The target is an ester cyclase from Flavobacteriaceae, or possibly one domain of it.

Target sequence: MKQLQNKEIIKEMYDVILNRKEKDKANKYIDNEYLPKFNDVNKTLFESFPDILFEIEKIYSDNDNIVTFYNWAGTHTSDYRNIAATGKNIKVKGVSVYVLEDGKVINSKAMPDKLMFFQQLGLIPEDLLEKMMKSQ

Its binding site combines a loop at R81 to I83 with helices and loops between K114 and Q136. The binder is a helical minibinder of 66 residues.

Starting binder: SEDEIEEDRKYYIKTMVDIMSYLASDVIKDPKDNKKFREKNTKKLKKLNKQELIDILQQLLIKLLQ

All structures and outcomes here are computed predictions, plausible but untested by experiment. Each variant is made from, and compared with, the parent sequence, meaning the best design so far.

Problem: L64, in binder helix 3, rests against target F118, L123 and I124. What does L to K at position 64 do?

Solution: Predicted binding is far weaker, and the parent sequence stays. The model finds no reliable placement, probably because a charge is costly to bury among nonpolar side chains.

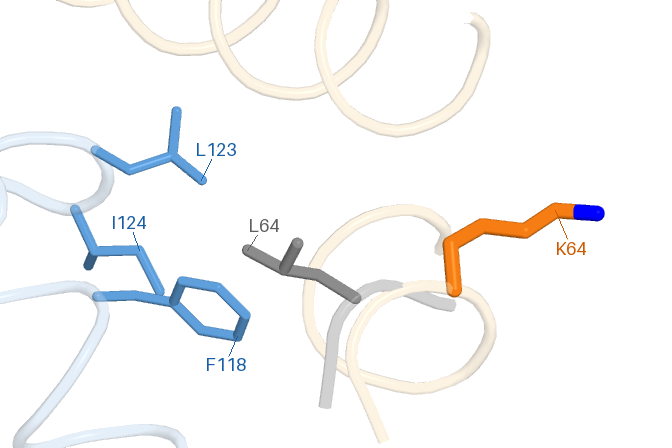
L to K at position 64, overlaid on the parent pose, with the old side chain gray, the new one orange, and target F118, L123 and I124 blue. Dashes in these pictures mark polar contacts in a single prediction; only those that persist from model to model count as bonds in the text.

Problem: Binder N34 in helix 2 touches target N82, while L57 in helix 3 touches target L128 and M132. How do N to Q at position 34 and L to I at position 57 fare together?

Solution: The pair is predicted to be deleterious and is dropped. Both positions keep their partners, Q34 adds a hydrogen bond to N82, and binder Q58 reaches M132, so the contacts do not explain the loss.

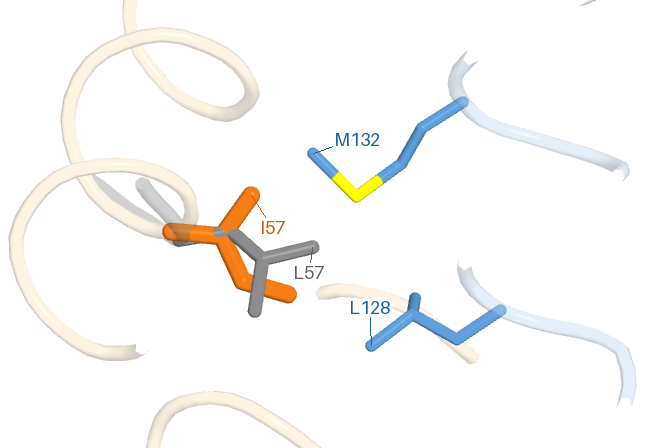
L to I at position 57, with target L128 and M132.

Problem: Y12, in binder helix 1, contacts target L128, K131 and M132 and hydrogen-bonds to the K131 and M132 backbone. What follows from Y to S at position 12?

Solution: The substitution is predicted to be neutral and is not kept. Serine still touches M132, and new contacts from binder I5, D8 and T15 may offset the missing ring.

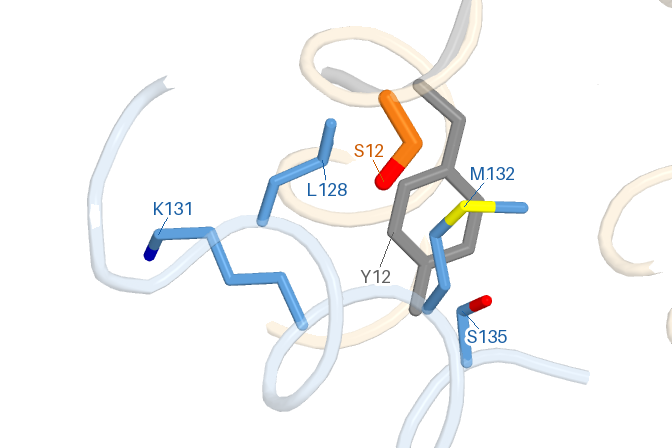
Y to S at position 12, with target L128, K131 and M132.

Problem: Y22, in binder helix 1, lies against target Y80, R81, I83, F118 and L123. What is the effect of Y to D at position 22?

Solution: It is predicted to be strongly deleterious and is discarded. No dependable complex emerges, suggesting that nearby R81 cannot compensate for placing a charge on a largely hydrophobic surface.

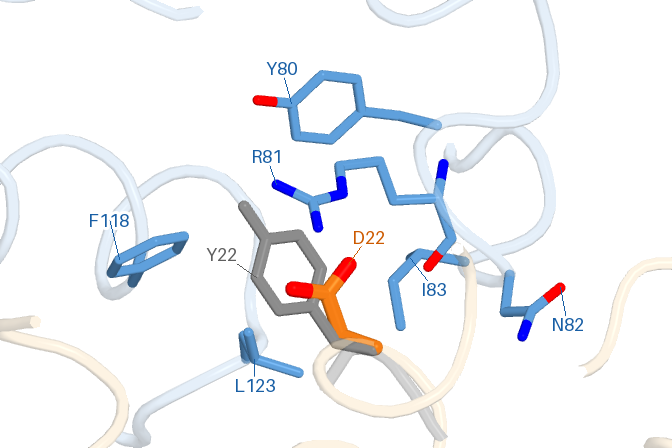
Y to D at position 22, overlaid on the parent pose near target R81, I83, F118 and L123.

Problem: How does L to N at position 64, an uncharged replacement, suit the site against target F118, L123 and I124?

Solution: Predicted binding is much weaker, so leucine stays. The binder's placement is uncertain, which suggests that this patch disfavors polar groups even without a charge.

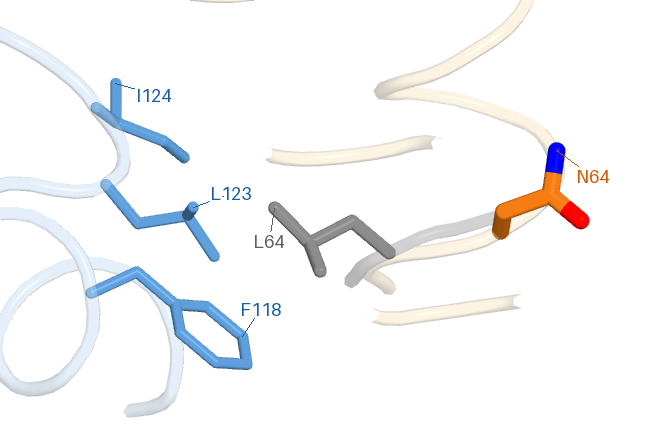
L to N at position 64, overlaid on the parent pose near target F118, L123 and I124.

Problem: L65, at the end of binder helix 3, meets target K114, L115 and F118. What happens with L to Y at position 65?

Solution: Predicted binding is weaker, and the variant is set aside. Tyrosine keeps L115 and hydrogen-bonds to target D113, while binder Y22 picks up K114. These gains may not repay the loss of leucine's packing against K114 and F118.

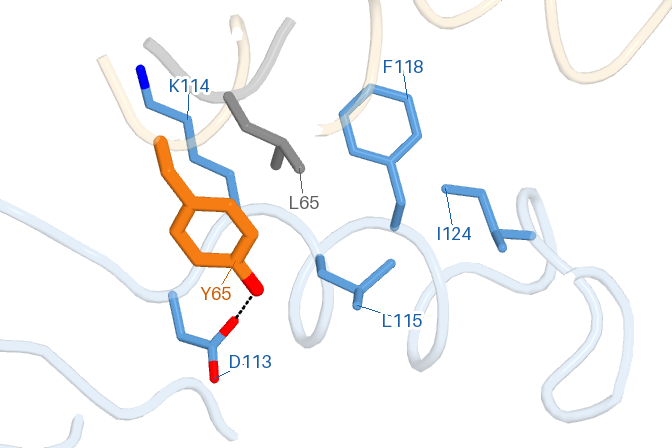
L to Y at position 65, with target D113, K114, L115 and F118.

Problem: K50, in binder helix 3, touches target S135 and hydrogen-bonds to its backbone, while L64 covers target F118, L123 and I124. What comes of K to F at position 50 with L to E at position 64?

Solution: This variant is predicted to be highly deleterious and is rejected. It cannot be placed with confidence. Glutamate on the hydrophobic patch is a plausible cause, though the substitutions are not separated.

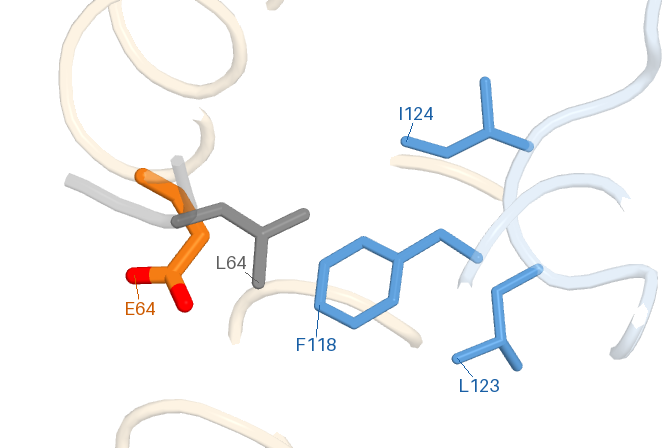
L to E at position 64, with target F118, L123 and I124.

Problem: Y to V at position 22 replaces the ring that touches target Y80, R81, I83, F118 and L123. How does predicted binding respond?

Solution: Predicted binding is stronger, and this variant becomes the parent sequence. Valine retains R81, I83 and L123, while binder N34 loses touch with target N82. Given the aspartate result, the position seems to need nonpolar character more than bulk.

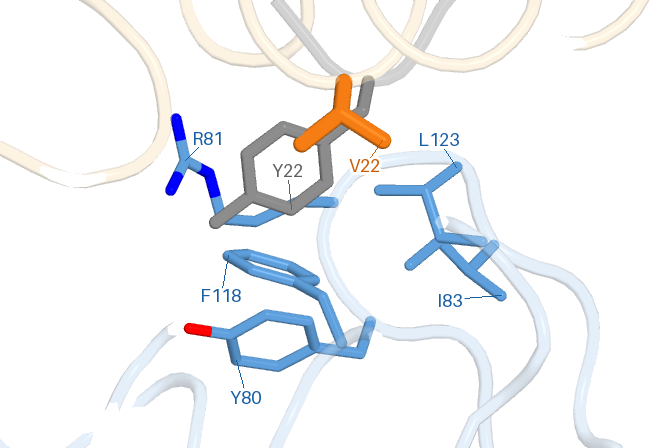
Y to V at position 22, with target Y80, R81, I83, F118 and L123.

Problem: I54, in binder helix 3, touches target M132, and the backbone of terminal Q66 hydrogen-bonds to target K114. What do I to S at position 54 and Q to R at position 66 do?

Solution: Predicted binding is about the same, and neither is kept. Serine only grazes M132, suggesting that this contact is dispensable. R66 preserves the backbone bond, which needs no particular side chain.

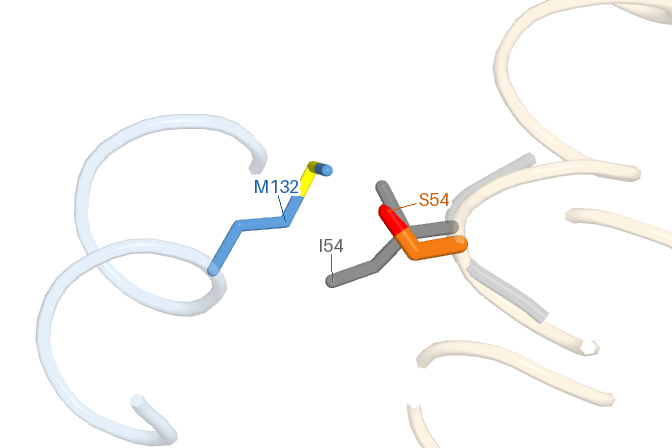
I to S at position 54, with target M132.

Problem: Y11, in binder helix 1, contacts target P125, L128 and K131 and hydrogen-bonds to D127. Binder L64 still meets target F118, L123 and I124. What about Y to T at position 11 with L to K at position 64?

Solution: The parent sequence stands, as predicted binding is far weaker. No reliable bound arrangement appears. K64 did the same alone, so the effect of T11 is unknown.

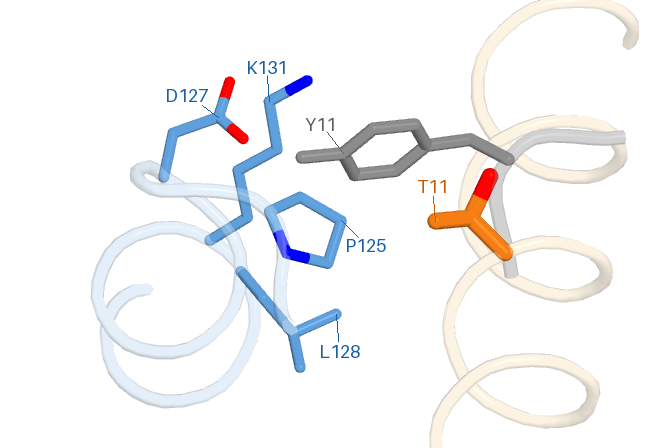
Y to T at position 11, with target P125, D127, L128 and K131.

Problem: Binder Y12 now touches target M132, and L61 in helix 3 touches target I124. How do Y to F at position 12 and L to M at position 61 fare?

Solution: Together they are predicted to be neutral and are not adopted. F12 contacts target L128, K131 and M132, and M61 contacts I124 and L128. Both remain hydrophobic, which may explain the tolerance.

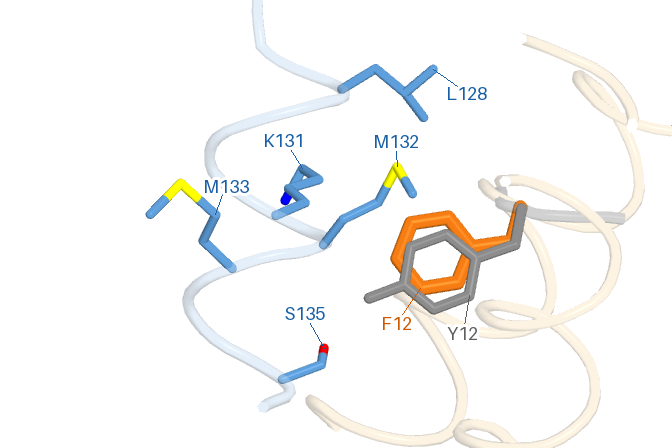
Y to F at position 12, with target L128, K131 and M132.

Problem: What does L to M at position 61, beside target I124, do alone?

Solution: Predicted binding is essentially unchanged, and leucine stays. Methionine also touches I124, apparently filling the same nonpolar role.

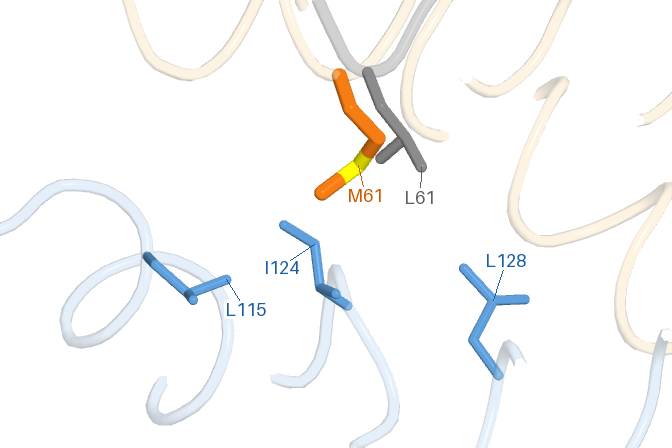
L to M at position 61, with target L115, I124 and L128.

Problem: Binder L64 lies on target F118, L123 and I124, and L65 on target K114 and L115. What results from L to E at position 64 with L to I at position 65?

Solution: The combination is predicted to be strongly deleterious and is dropped. The binder shifts: E64 meets target M111, while I65 touches target P112 and forms a backbone hydrogen bond with A110. Binder S21, L57 and L61 lose contacts as D8, T15 and I19 gain others. The charge may drive helix 3 off its patch, though I65 could contribute.

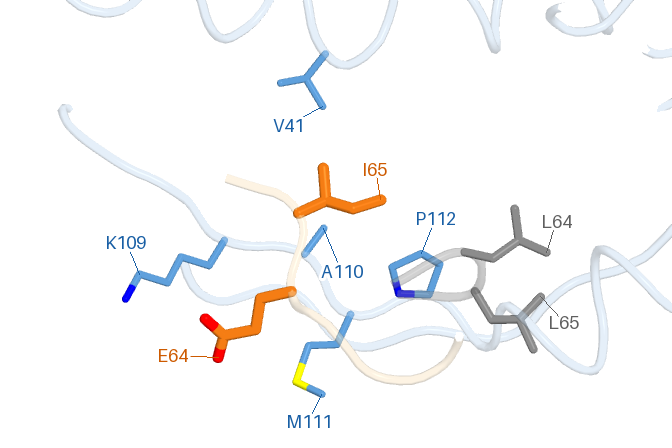
L to E at position 64 and L to I at position 65, with the old binder overlaid on the new pose near target A110, M111 and P112.

Problem: T15, in binder helix 1, touches target P125 and L128, while R38 in helix 2 has no lasting target contact. What do T to V at position 15 and R to K at position 38 do?

Solution: They are predicted to be beneficial, and both enter the parent sequence. V15 keeps the same partners, and K38 still has none. Replacing a hydroxyl with a methyl plausibly suits the nonpolar surface, but neither substitution is tested alone.

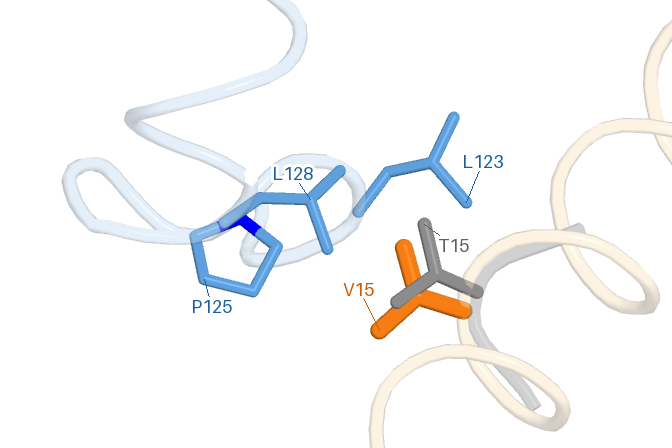
T to V at position 15, with target L123, P125 and L128.

Problem: Binder K50 now touches target M133 and Q136 and hydrogen-bonds to the M133 backbone. What follows from K to L at position 50?

Solution: Predicted binding is stronger, and the substitution is carried forward. Leucine only brushes target S135, but binder L61 gains target M132, so the benefit may come indirectly from how helix 3 settles.

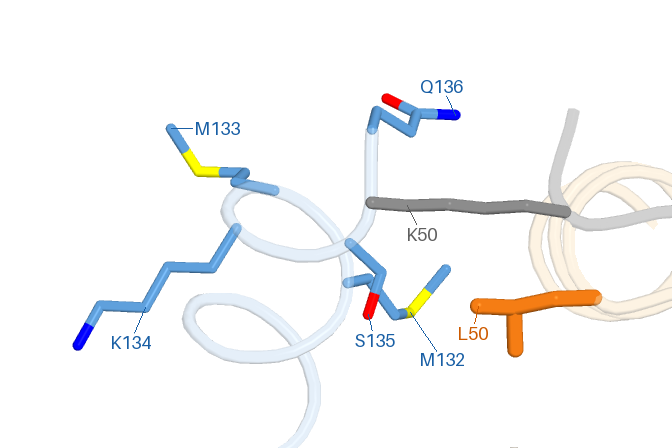
K to L at position 50, with target M132, M133, S135 and Q136.

Problem: L to Y at position 64 replaces the leucine against target F118, L123 and I124 with an aromatic residue. How does it fare?

Solution: Predicted binding is much weaker, and leucine is retained. Tyrosine keeps F118 and L123, but both it and binder L61 lose I124. Binder D26 gains a salt bridge to target R81, while S25 loses target N82. The ring probably fits the patch poorly.

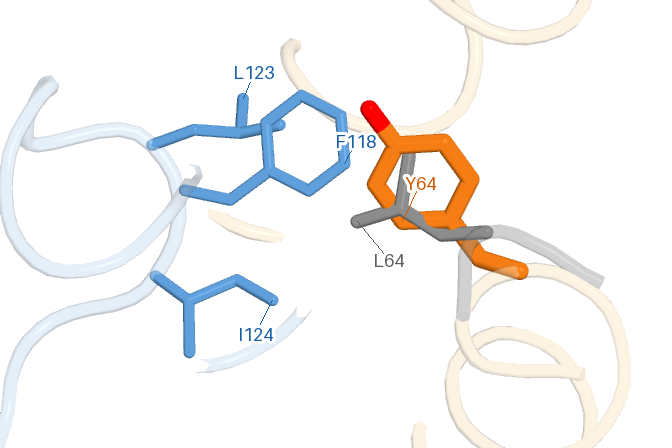
L to Y at position 64, with target F118, L123 and I124.

Problem: Binder L61 contacts target I124, L128 and M132, next to L64 on target F118, L123 and I124. What happens with L to D at position 61 and L to F at position 64?

Solution: The pair is predicted to be severely deleterious and is discarded. The model yields no trustworthy complex. A buried charge, an oversized ring or both could be responsible.

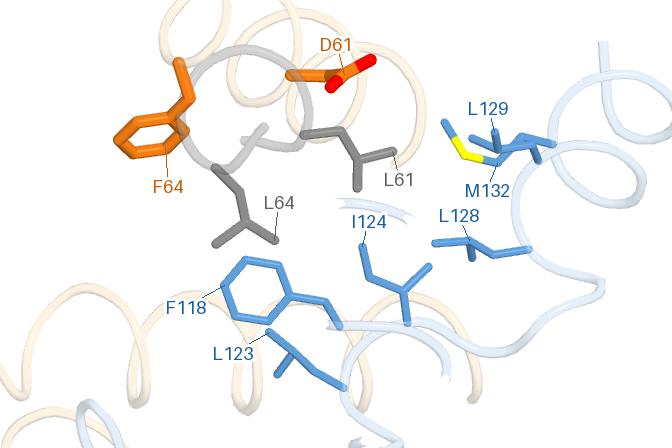
L to D at position 61 and L to F at position 64, overlaid on the parent pose near target F118, I124, L128 and M132.

Problem: A24, in binder helix 1, makes no consistent target contact. What does A to L at position 24 change?

Solution: It is predicted to be neutral and is not kept. Leucine does not engage the target either, which likely explains the result.

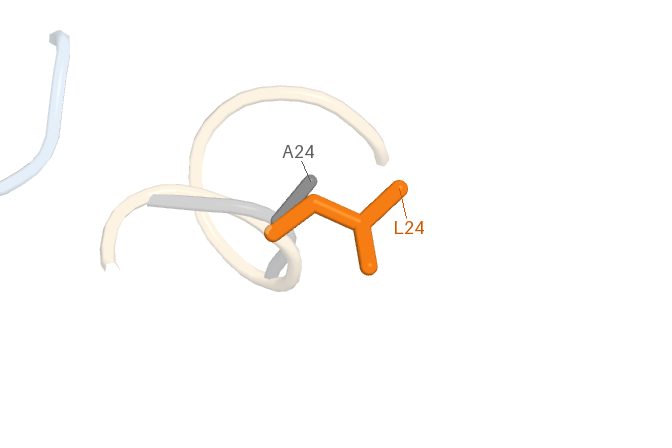
A to L at position 24, with no target residue near enough to show.

The best design carries Y to V at position 22, T to V at position 15, R to K at position 38 and K to L at position 50. Its predicted binding is far stronger than that of the start, and its interface is modelled with confidence.

Final binder: SEDEIEEDRKYYIKVMVDIMSVLASDVIKDPKDNKKFKEKNTKKLKKLNLQELIDILQQLLIKLLQ

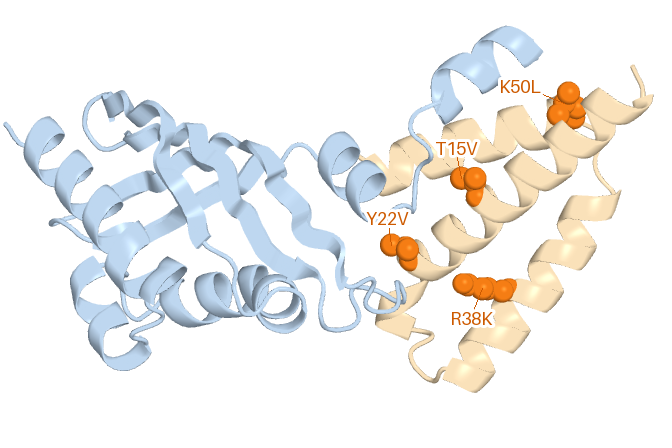
The final complex, with the target pale blue, the binder pale orange and the substituted side chains as orange spheres.

The predictions favor aliphatic side chains on binder helices 1 and 3 facing the target's hydrophobic surface. The clearest preference is leucine at position 64, against target F118, L123 and I124. Position 22 favors compact, nonpolar valine, position 61 accepts leucine or methionine, and position 65 prefers leucine to tyrosine. Leucine is favored over lysine at position 50, and V15 is favored in combination with K38.

Around this core, binder D8 pairs with target K131, Y11 hydrogen-bonds to target D127, and S21 and S25 hold the target loop at R81 and N82, although their individual importance is untested. Positions 12, 24, 54 and 66 appear tolerant of the substitutions tried. The predictions argue against charged, polar or aromatic residues at position 64, aspartate at position 22 and, less certainly, aspartate at position 61.